The target is the tRNA threonylcarbamoyladenosine biosynthesis protein TsaE from Selenomonadaceae.

Target sequence: MFKIITNSPEQTSLLGEKIAKLIKDNLVICLEGDLGAGKTLFTQGFCQALNVKETVTSPTFNLMNVYEGDKRIYHFDLYRLENENDLYEIGFYEYTDVEDEIALIEWPDRFIDCMPDDYLHLKIERTSIDSQREITVILHGEKYKNLYEEMKKTCQF

Starting minibinder sequence: MPRERRVLYDLGDEGARSRFRQAVDEFFAEARAAGIRHLEVDAFRVRTRDGREAWLIILRAVR

Structure prediction before any mutation:
Amino acid sequence: MFKIITNSPEQTSLLGEKIAKLIKDNLVICLEGDLGAGKTLFTQGFCQALNVKETVTSPTFNLMNVYEGDKRIYHFDLYRLENENDLYEIGFYEYTDVEDEIALIEWPDRFIDCMPDDYLHLKIERTSIDSQREITVILHGEKYKNLYEEMKKTCQF
Amino acid sequence: MPRERRVLYDLGDEGARSRFRQAVDEFFAEARAAGIRHLEVDAFRVRTRDGREAWLIILRAVR
């Protein structure tokens, strides 16, 4: 794993932009973080860099948003799901079997063992400095290793 | 095009997951043809009139 420090909301949004620009074919990415940690800011920058023109919000009150940009983005929020069978029944495994799509998953915590073999996991945490965030980047599997290594080189502030 | 579509599928039906994905893809294709590039998808557990559990899937085209 490695860590990235952002020092403002603008940098957290820009981190999303930087990562999105590195995507080649597809991505499964998990965003872990408490309310107000910056998941929405990250996601807005990410989607903007993929030319999503619509308003990007967390799907807290619905299961999933689907956006069309340079690639189709399945934006999940798993917060209100109760068990692993819910994931199976709503087609989560089909939507995370990406080819030319992106799956962006908020609140993965209780379902981390249900993620596909290959994904990036970002944990966004506050520090003692109010405008600052610490983003821990964790690679799962080998599929996104090149993206992970490029992020390590280029996603510094 | 309709701004909302409801899809019911039986929890005991092995093909239900594939039909859900197909329904999302088909509705999004219709929305895209109408110039809409954003969908909201939600799912609720329901009980059918004959007492079976199912998912009610609500697809909404968002301008």

Every structure and outcome described here came from computational prediction, and none was measured.

## Variant 1: Asp42→Pro

The substitution Asp42→Pro, in the binder's second strand, gave a poorer predicted binder than the starting design, which remained the parent. Asp42 had packed against the target's Asn62 and formed a salt bridge with its Arg80, whereas the variant could not be placed with confidence. Proline lacks both the charge and a backbone NH, so it may have removed the ion pair and distorted the strand at once.

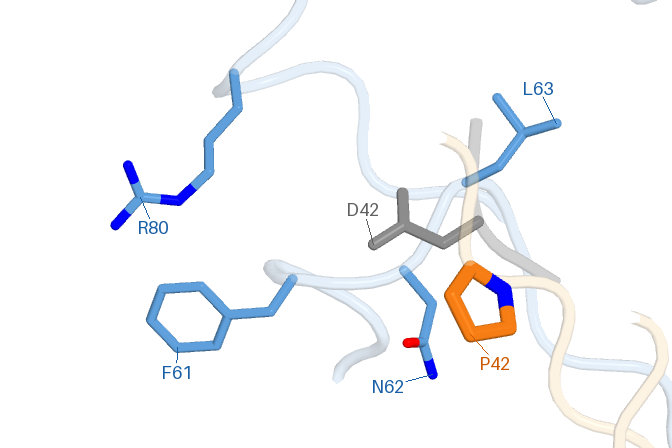
Asp42→Pro is shown near Phe61, Asn62, Leu63 and Arg80, with the old side chain gray, the new one orange and the target's residues blue. These views use one predicted model apiece and draw its polar contacts as dashes; the discussion ignores those that don't recur across predictions.

## Variant 2: Arg47→Pro and Trp55→Phe

Together, Arg47→Pro and Trp55→Phe made a poorer predicted binder, and neither was kept. Arg47, in the second strand, had no stable target contact. Trp55, in the third, had lain against the target's Asp86, Glu89 and Ile90 and hydrogen-bonded to Glu89. No reliable pose emerged. Phenylalanine cannot donate that bond, but a strand disrupted by proline could equally explain the result.

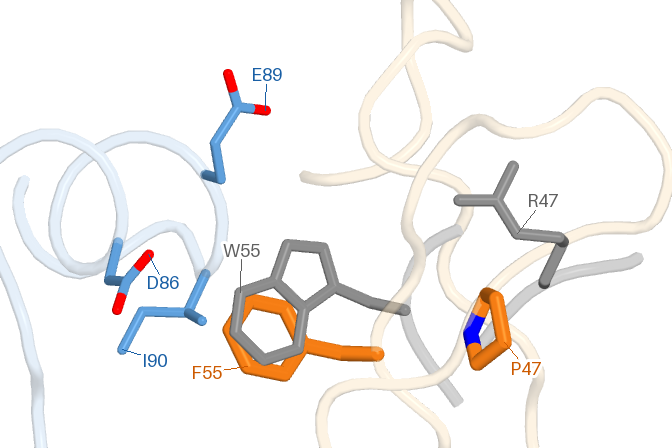
Trp55→Phe and Arg47→Pro are shown with the target's Asp86, Glu89 and Ile90.

## Variant 3: Arg37→Gly

With Arg37→Gly, in the loop before the second strand, the design became a better predicted binder and the new parent. Arg37 had packed on the target's Glu68 and shared a main-chain hydrogen bond with it. Glycine kept that bond and added one from its backbone to the target's Glu54, while the backbone of binder Val41 gained one to Asn62. Glycine's flexibility probably let the loop and strand settle more favorably.

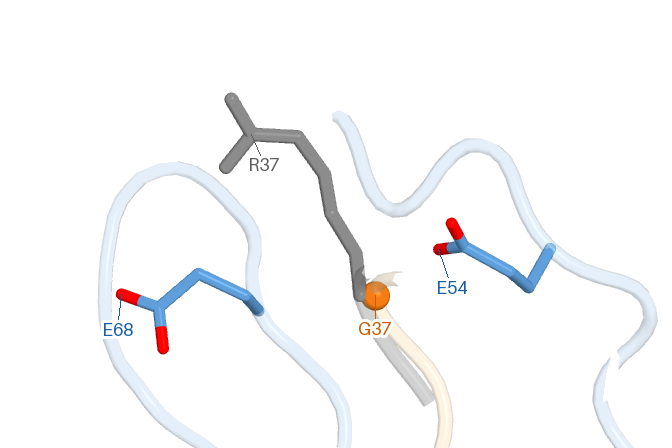
Arg37→Gly is shown with the target's Glu54 and Glu68.

## Variant 4: Leu39→Val

Leu39→Val was neither a better nor a poorer predicted binder, so the parent stood. This second-strand position kept its main-chain hydrogen bond to the target's Val66, although the shorter side chain no longer packed there. Elsewhere, binder Arg21 gained a salt bridge to Glu101. Backbone pairing seemed to matter more here than side-chain length.

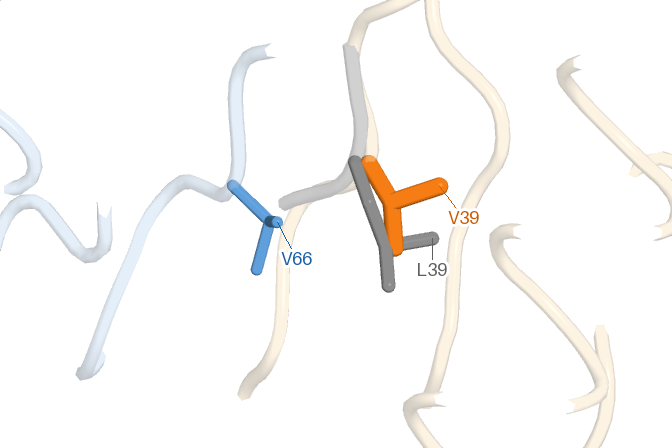
Leu39→Val is shown beside the target's Val66.

## Variant 5: Asp25→Tyr and Arg32→Glu

A far poorer predicted binder resulted from Asp25→Tyr and Arg32→Glu, both in the binder's helix, and the pair was dropped. Asp25 had only grazed the target's Arg72, while Arg32 had packed on Glu68, near the like charge of Arg72. The variant's position on the target was uncertain. An acid beside Glu68 may have been repelled, or the bulky tyrosine may not have fitted.

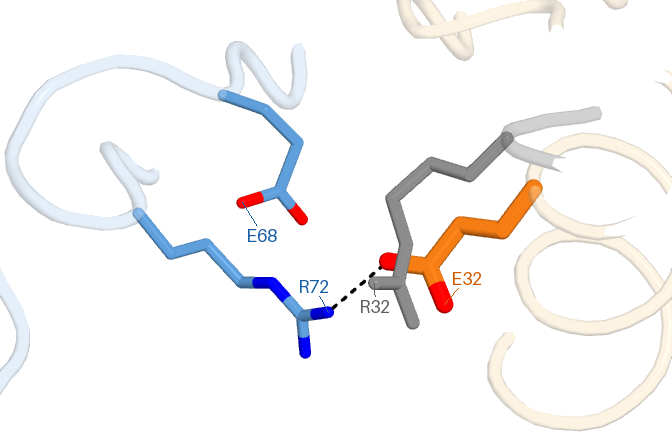
Arg32→Glu is shown with the target's Glu68 and Arg72.

## Variant 6: Leu11→Phe and Arg45→Glu

Combining Leu11→Phe with Arg45→Glu produced a much poorer predicted binder, which was set aside. Loop residue Leu11 had rested on the target's Glu89, and Arg45, in the second strand, had formed salt bridges with Asp86 and Glu89. No dependable complex was modelled. Reversing a charge that faced an acidic patch was the likelier cause, though the phenylalanine was not tested separately.

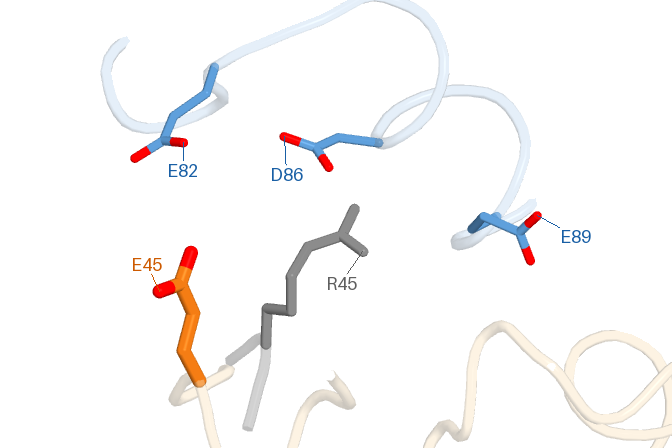
Arg45→Glu is shown with the target's Glu82, Asp86 and Glu89.

## Variant 7: Val24→Ile

Val24→Ile yielded a poorer predicted binder and was not retained. From the helix, Val24 had lightly touched the target's Met64 and Tyr95; with isoleucine, the binder could not be docked convincingly. Such faint contacts did not explain the loss, although the space may have been too tight for a larger side chain.

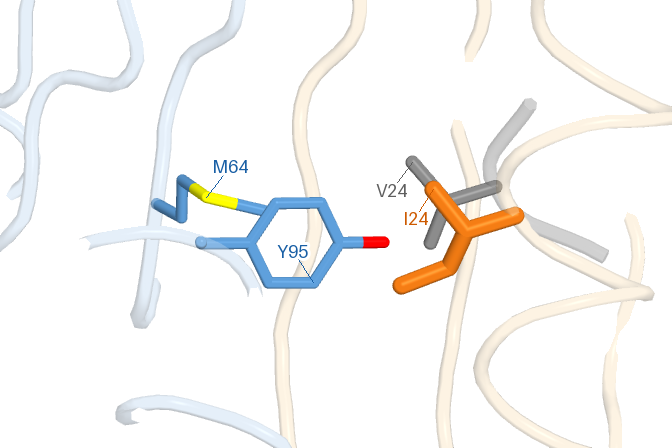
Val24→Ile is shown with the target's Met64 and Tyr95.

## Variant 8: Glu40→Gln

The variant carrying Glu40→Gln was a better predicted binder and replaced the parent. In the second strand, Glu40 had only brushed the target's Asn62, Met64 and Asn65. Glutamine packed against Asn62, and binder Arg21 gained a hydrogen bond to Tyr74. A neutral amide of similar size is less costly to shield from water than a carboxylate, which may have suited these uncharged neighbors.

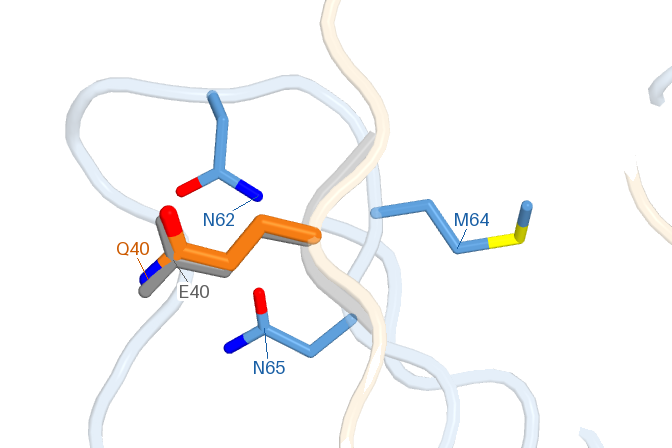
Glu40→Gln is shown with the target's Asn62, Met64 and Asn65.

## Variant 9: His38→Arg and Leu39→Ile

His38→Arg and Leu39→Ile, adjacent in the second strand, gave a better predicted binder, and both were carried forward. His38 had packed on the target's Glu54, Asn65 and Tyr67. Arginine gave up Asn65 but kept the others, and hydrogen-bonded to Thr57 and the backbone of Thr55. Ile39 preserved leucine's packing and main-chain bond with the target's Val66. The new bonds pointed to arginine's long reach, but strand-favoring isoleucine may also have helped.

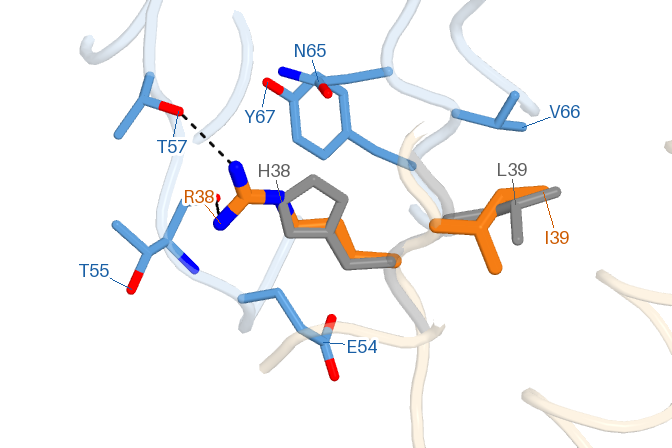
His38→Arg and Leu39→Ile are shown with the target's Glu54, Thr55, Thr57, Asn65, Val66 and Tyr67.

## Variant 10: Asp13→Pro, Arg17→Gly and Trp55→Leu

Asp13→Pro, Arg17→Gly and Trp55→Leu together made a predicted binder about as good as the parent, which was kept. Helix residue Arg17 had hydrogen-bonded to the target's Tyr88, packed on Tyr88 and Glu89, and paired with Glu94; glycine merely skimmed this surface. Of tryptophan's contacts, Leu55 retained only the target's Ile90, and binder Gly37 lost its bond to Glu68.

In exchange, the binder's backbone bonded to Tyr88 at Glu14 and at Pro13, where aspartate had made no lasting contact. Binder Arg21 also paired with Glu101, and Val24 packed on Met64. The gains may have offset the losses; neither Arg17 nor Trp55 was indispensable in this combination.

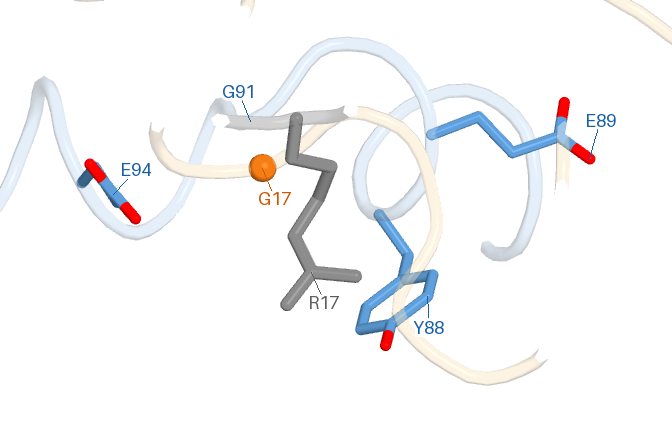
Arg17→Gly is shown with the target's Tyr88, Glu89, Gly91 and Glu94.

## Variant 11: Asp13→Pro

Alone, Asp13→Pro was an equally good predicted binder and was not adopted. Aspartate in this loop had no persistent partner, and proline only just reached the target's Tyr88. The backbone bond seen in the previous variant evidently needed more than the proline.

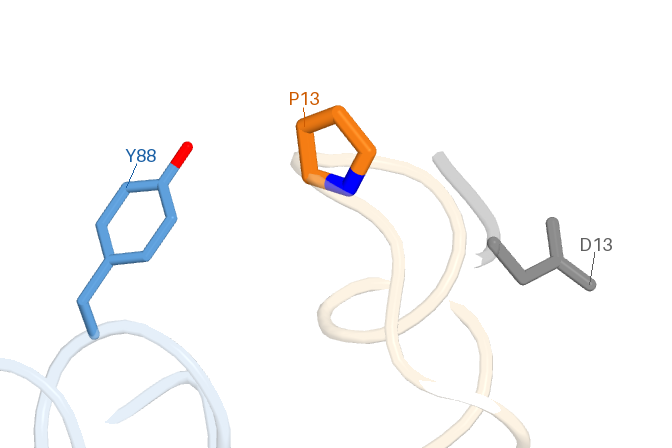
Asp13→Pro is shown near the target's Tyr88, with the old binder laid onto the new pose.

## Variant 12: Leu11→His, Val24→Tyr and Trp55→Lys

The combination of Leu11→His, Val24→Tyr and Trp55→Lys was a far poorer predicted binder and was discarded. Leu11 had packed on the target's Glu89, Val24 had grazed Met64, Val66 and Tyr95, and Trp55 had covered Asp86, Glu89 and Ile90. No trustworthy pose remained. Tyrosine may have crowded a site where even isoleucine had fared poorly, and lysine may have suited Ile90 less than a nonpolar residue, but the effects could not be separated.

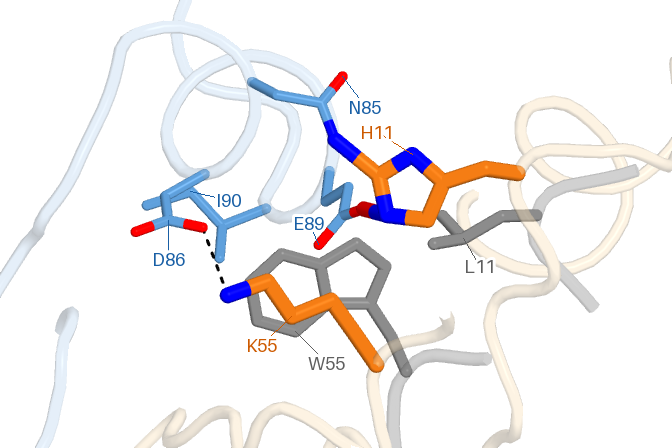
Trp55→Lys and Leu11→His are shown with the target's Asn85, Asp86, Glu89 and Ile90.

## Variant 13: Arg21→Phe, Gly37→Glu and Ile39→Ser

Introducing Arg21→Phe, Gly37→Glu and Ile39→Ser led to a poorer predicted binder, leaving the parent in place. In the helix, Phe21 packed on the target's Gly91, Glu94 and Tyr95 but lacked arginine's hydrogen bond to Tyr74. Glu37 replaced glycine's backbone bond to the target's Glu54 with a nearby like charge. Ser39 still paired with the backbone of Val66 but no longer packed on it. Binder Asp25 also lost a salt bridge to Arg72. Repulsion and lost polar bonds were plausible causes, since valine had shed the same packing at position 39 without penalty.

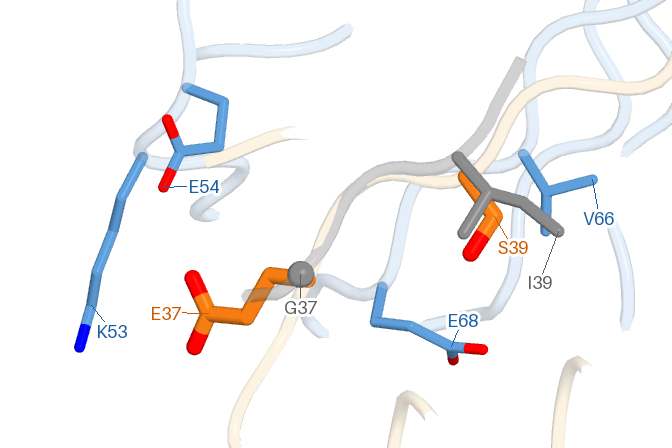
Gly37→Glu and Ile39→Ser are shown with the target's Lys53, Glu54, Val66 and Glu68.

## Variant 14: Ala16→Thr, Arg17→Gly and Arg32→Leu

The helix substitutions Ala16→Thr, Arg17→Gly and Arg32→Leu made a better predicted binder, which became the parent. Thr16 packed on the target's Glu89, where alanine had made no steady contact. Gly17 surrendered arginine's bonds to Tyr88 and Glu94 and lay lightly against that stretch. Leu32 still packed on Glu68, losing a salt bridge to it but also the like charge near the target's Arg72.

Elsewhere, binder Ser18 hydrogen-bonded to Glu94, Arg21 paired with Glu101 and Arg38 packed on Thr55, while Asp25 lost its salt bridge to Arg72. Removing a long side chain may have let the helix reseat, though no single substitution could be credited.

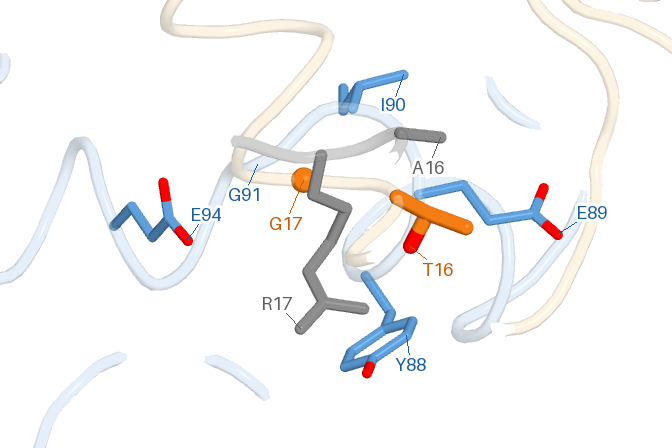
Arg17→Gly and Ala16→Thr are shown with the target's Tyr88, Glu89, Ile90, Gly91 and Glu94.

## Variant 15: Asp13→Pro and Ala43→Phe

Asp13→Pro with Ala43→Phe gave a predicted binder on a par with the parent, and neither was taken forward. Position 13 stayed out of steady contact. In the second strand, Ala43 had scarcely met the target's Leu63 and Arg80, whereas phenylalanine packed on Leu63 and Leu81. Binder Thr16 gained a hydrogen bond to the backbone of Glu89, and Ser18 lost its bond to Glu94. The ring found room, but added contact brought no clear benefit.

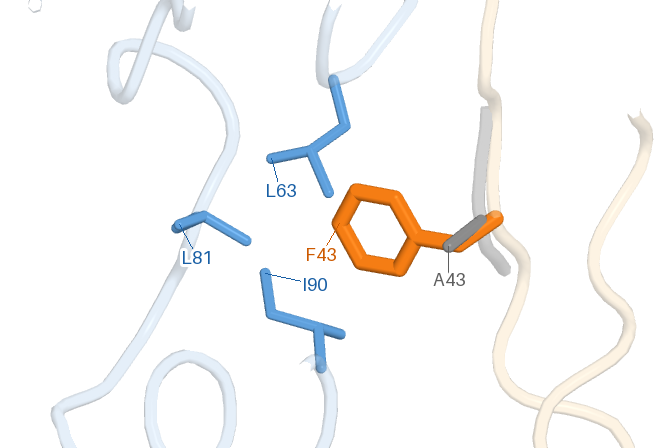
Ala43→Phe is shown with the target's Leu63, Leu81 and Ile90.

## Variant 16: Phe28→Val and Val41→Thr

A much poorer predicted binder came from Phe28→Val and Val41→Thr, so both were rejected. Helix residue Phe28 had spanned the target's Val66, Tyr67, Glu68 and Arg72; valine reached only Val66 and Glu68. Thr41 kept valine's backbone bonds and its packing on the target's Met64, adding a hydrogen bond to that residue's backbone. The binder's Arg38 and Arg63 also lost contacts with the target's Thr55. Reduced aromatic cover, a polar group beside methionine, or both may have been responsible.

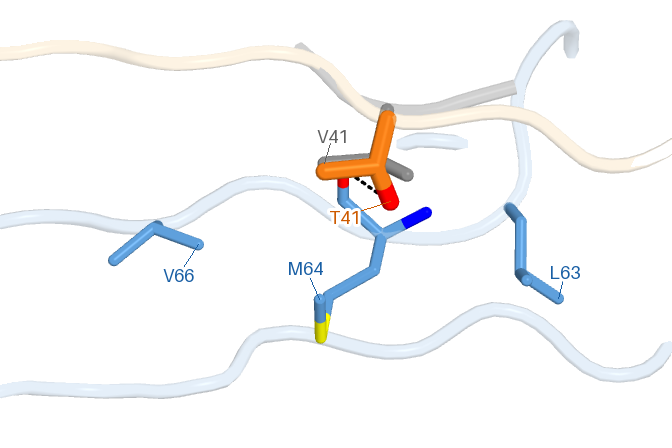
Val41→Thr is shown with the target's Leu63, Met64 and Val66.

## Variant 17: Asp13→Pro

On the current parent, Asp13→Pro again made neither a better nor a poorer predicted binder and was left out. Neither residue held a target contact. Binder Thr16 gained its bond to the backbone of Glu89 and Ser18 lost its bond to Glu94, so that exchange in variant 15 had not required Phe43.

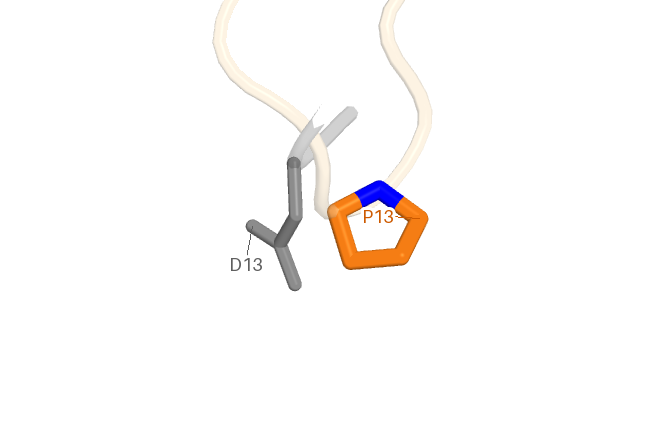
Asp13→Pro is shown with no target residue close enough to be drawn.

## Variant 18: Ser18→Arg, Arg21→Leu and Val41→Tyr

With Ser18→Arg, Arg21→Leu and Val41→Tyr, the design was a far poorer predicted binder, and the parent was retained. Arg18 lost serine's hydrogen bond to the target's Glu94. Leu21 still packed on Tyr95 but gave up arginine's bonds to Tyr74, Glu101 and the backbone of Glu94. Tyr41 kept the strand pairing and Met64 packing and bonded to the backbone of the target's Ile90, but lost the bond to Asn62. Binder Leu11, Arg38 and Arg63 shed contacts too. The helix's lost polar network probably contributed, and tyrosine's bulk may have shifted the binder.

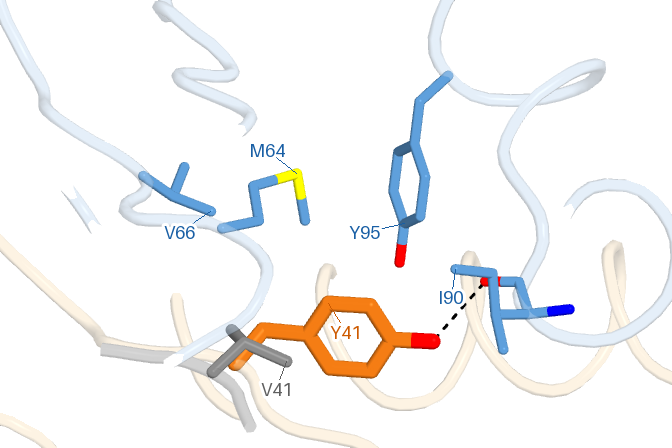
Val41→Tyr is shown with the target's Met64, Val66, Ile90 and Tyr95.

## Variant 19: Gly12→Asp and Thr48→Ala

Gly12→Asp and Thr48→Ala produced a predicted binder comparable to the parent, which stayed. Neither loop position 12 nor strand position 48 engaged the target steadily, before or after. Binder Thr16 stopped packing on Glu89, with no evident cost.

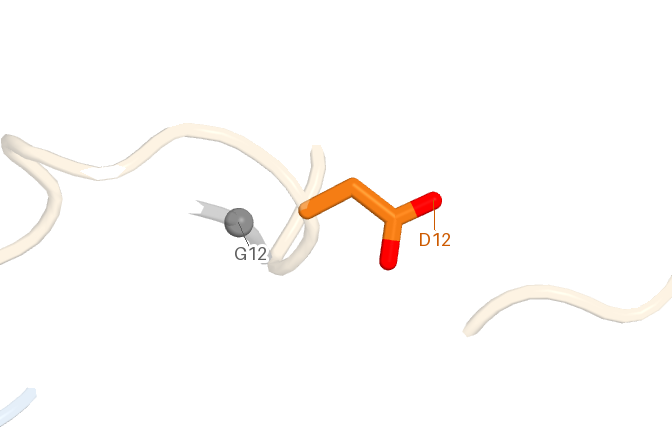
Gly12→Asp is shown with no target residue near enough to be drawn.

## What the predictions favor

The best design was variant 14, a far better predicted binder than the starting design, with a confidently modelled interface. It carried Ala16→Thr, Arg17→Gly, Arg32→Leu, Arg37→Gly, His38→Arg, Leu39→Ile and Glu40→Gln.

Final sequence: MPRERRVLYDLGDEGTGSRFRQAVDEFFAEALAAGIGRIQVDAFRVRTRDGREAWLIILRAVR

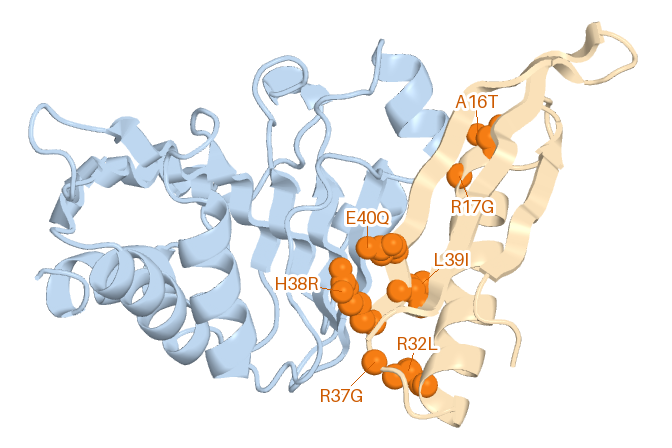
The whole final complex is shown with the target pale blue, the binder pale orange and the side chains that differ from the start as orange spheres.

The predictions favored a binder strand paired through its backbone with the target's Leu63, Met64 and Val66. Along that edge they favored glycine at binder position 37, arginine at 38 reaching the target's Thr55 and Thr57, an aliphatic residue at 39, a neutral amide at 40 and valine at 41. Charges were complementary, with binder Asp42 facing the target's Arg80 and Arg45 facing Asp86 and Glu89.

On the helix, the favored arrangement had Arg21 bonding to the target's Tyr74, Glu94 and Glu101, a compact Val24 against Tyr95, and an aromatic Phe28 over Val66 to Glu68 and Arg72. Binder Phe20 and Trp55 covered the target's Ile90. Position 17 could be as small as glycine, and positions 12, 13, 43 and 48 tolerated the changes tried.

The predictions argued against proline in the second strand, acids facing the target's Glu54, Glu68, Asp86 or Glu89, larger residues at binder position 24, nonpolar ones at 21, a smaller one at 28 and polar ones at 41. Only Asp42→Pro and Val24→Ile were tested singly, so the other cautions rested on inference from combined substitutions.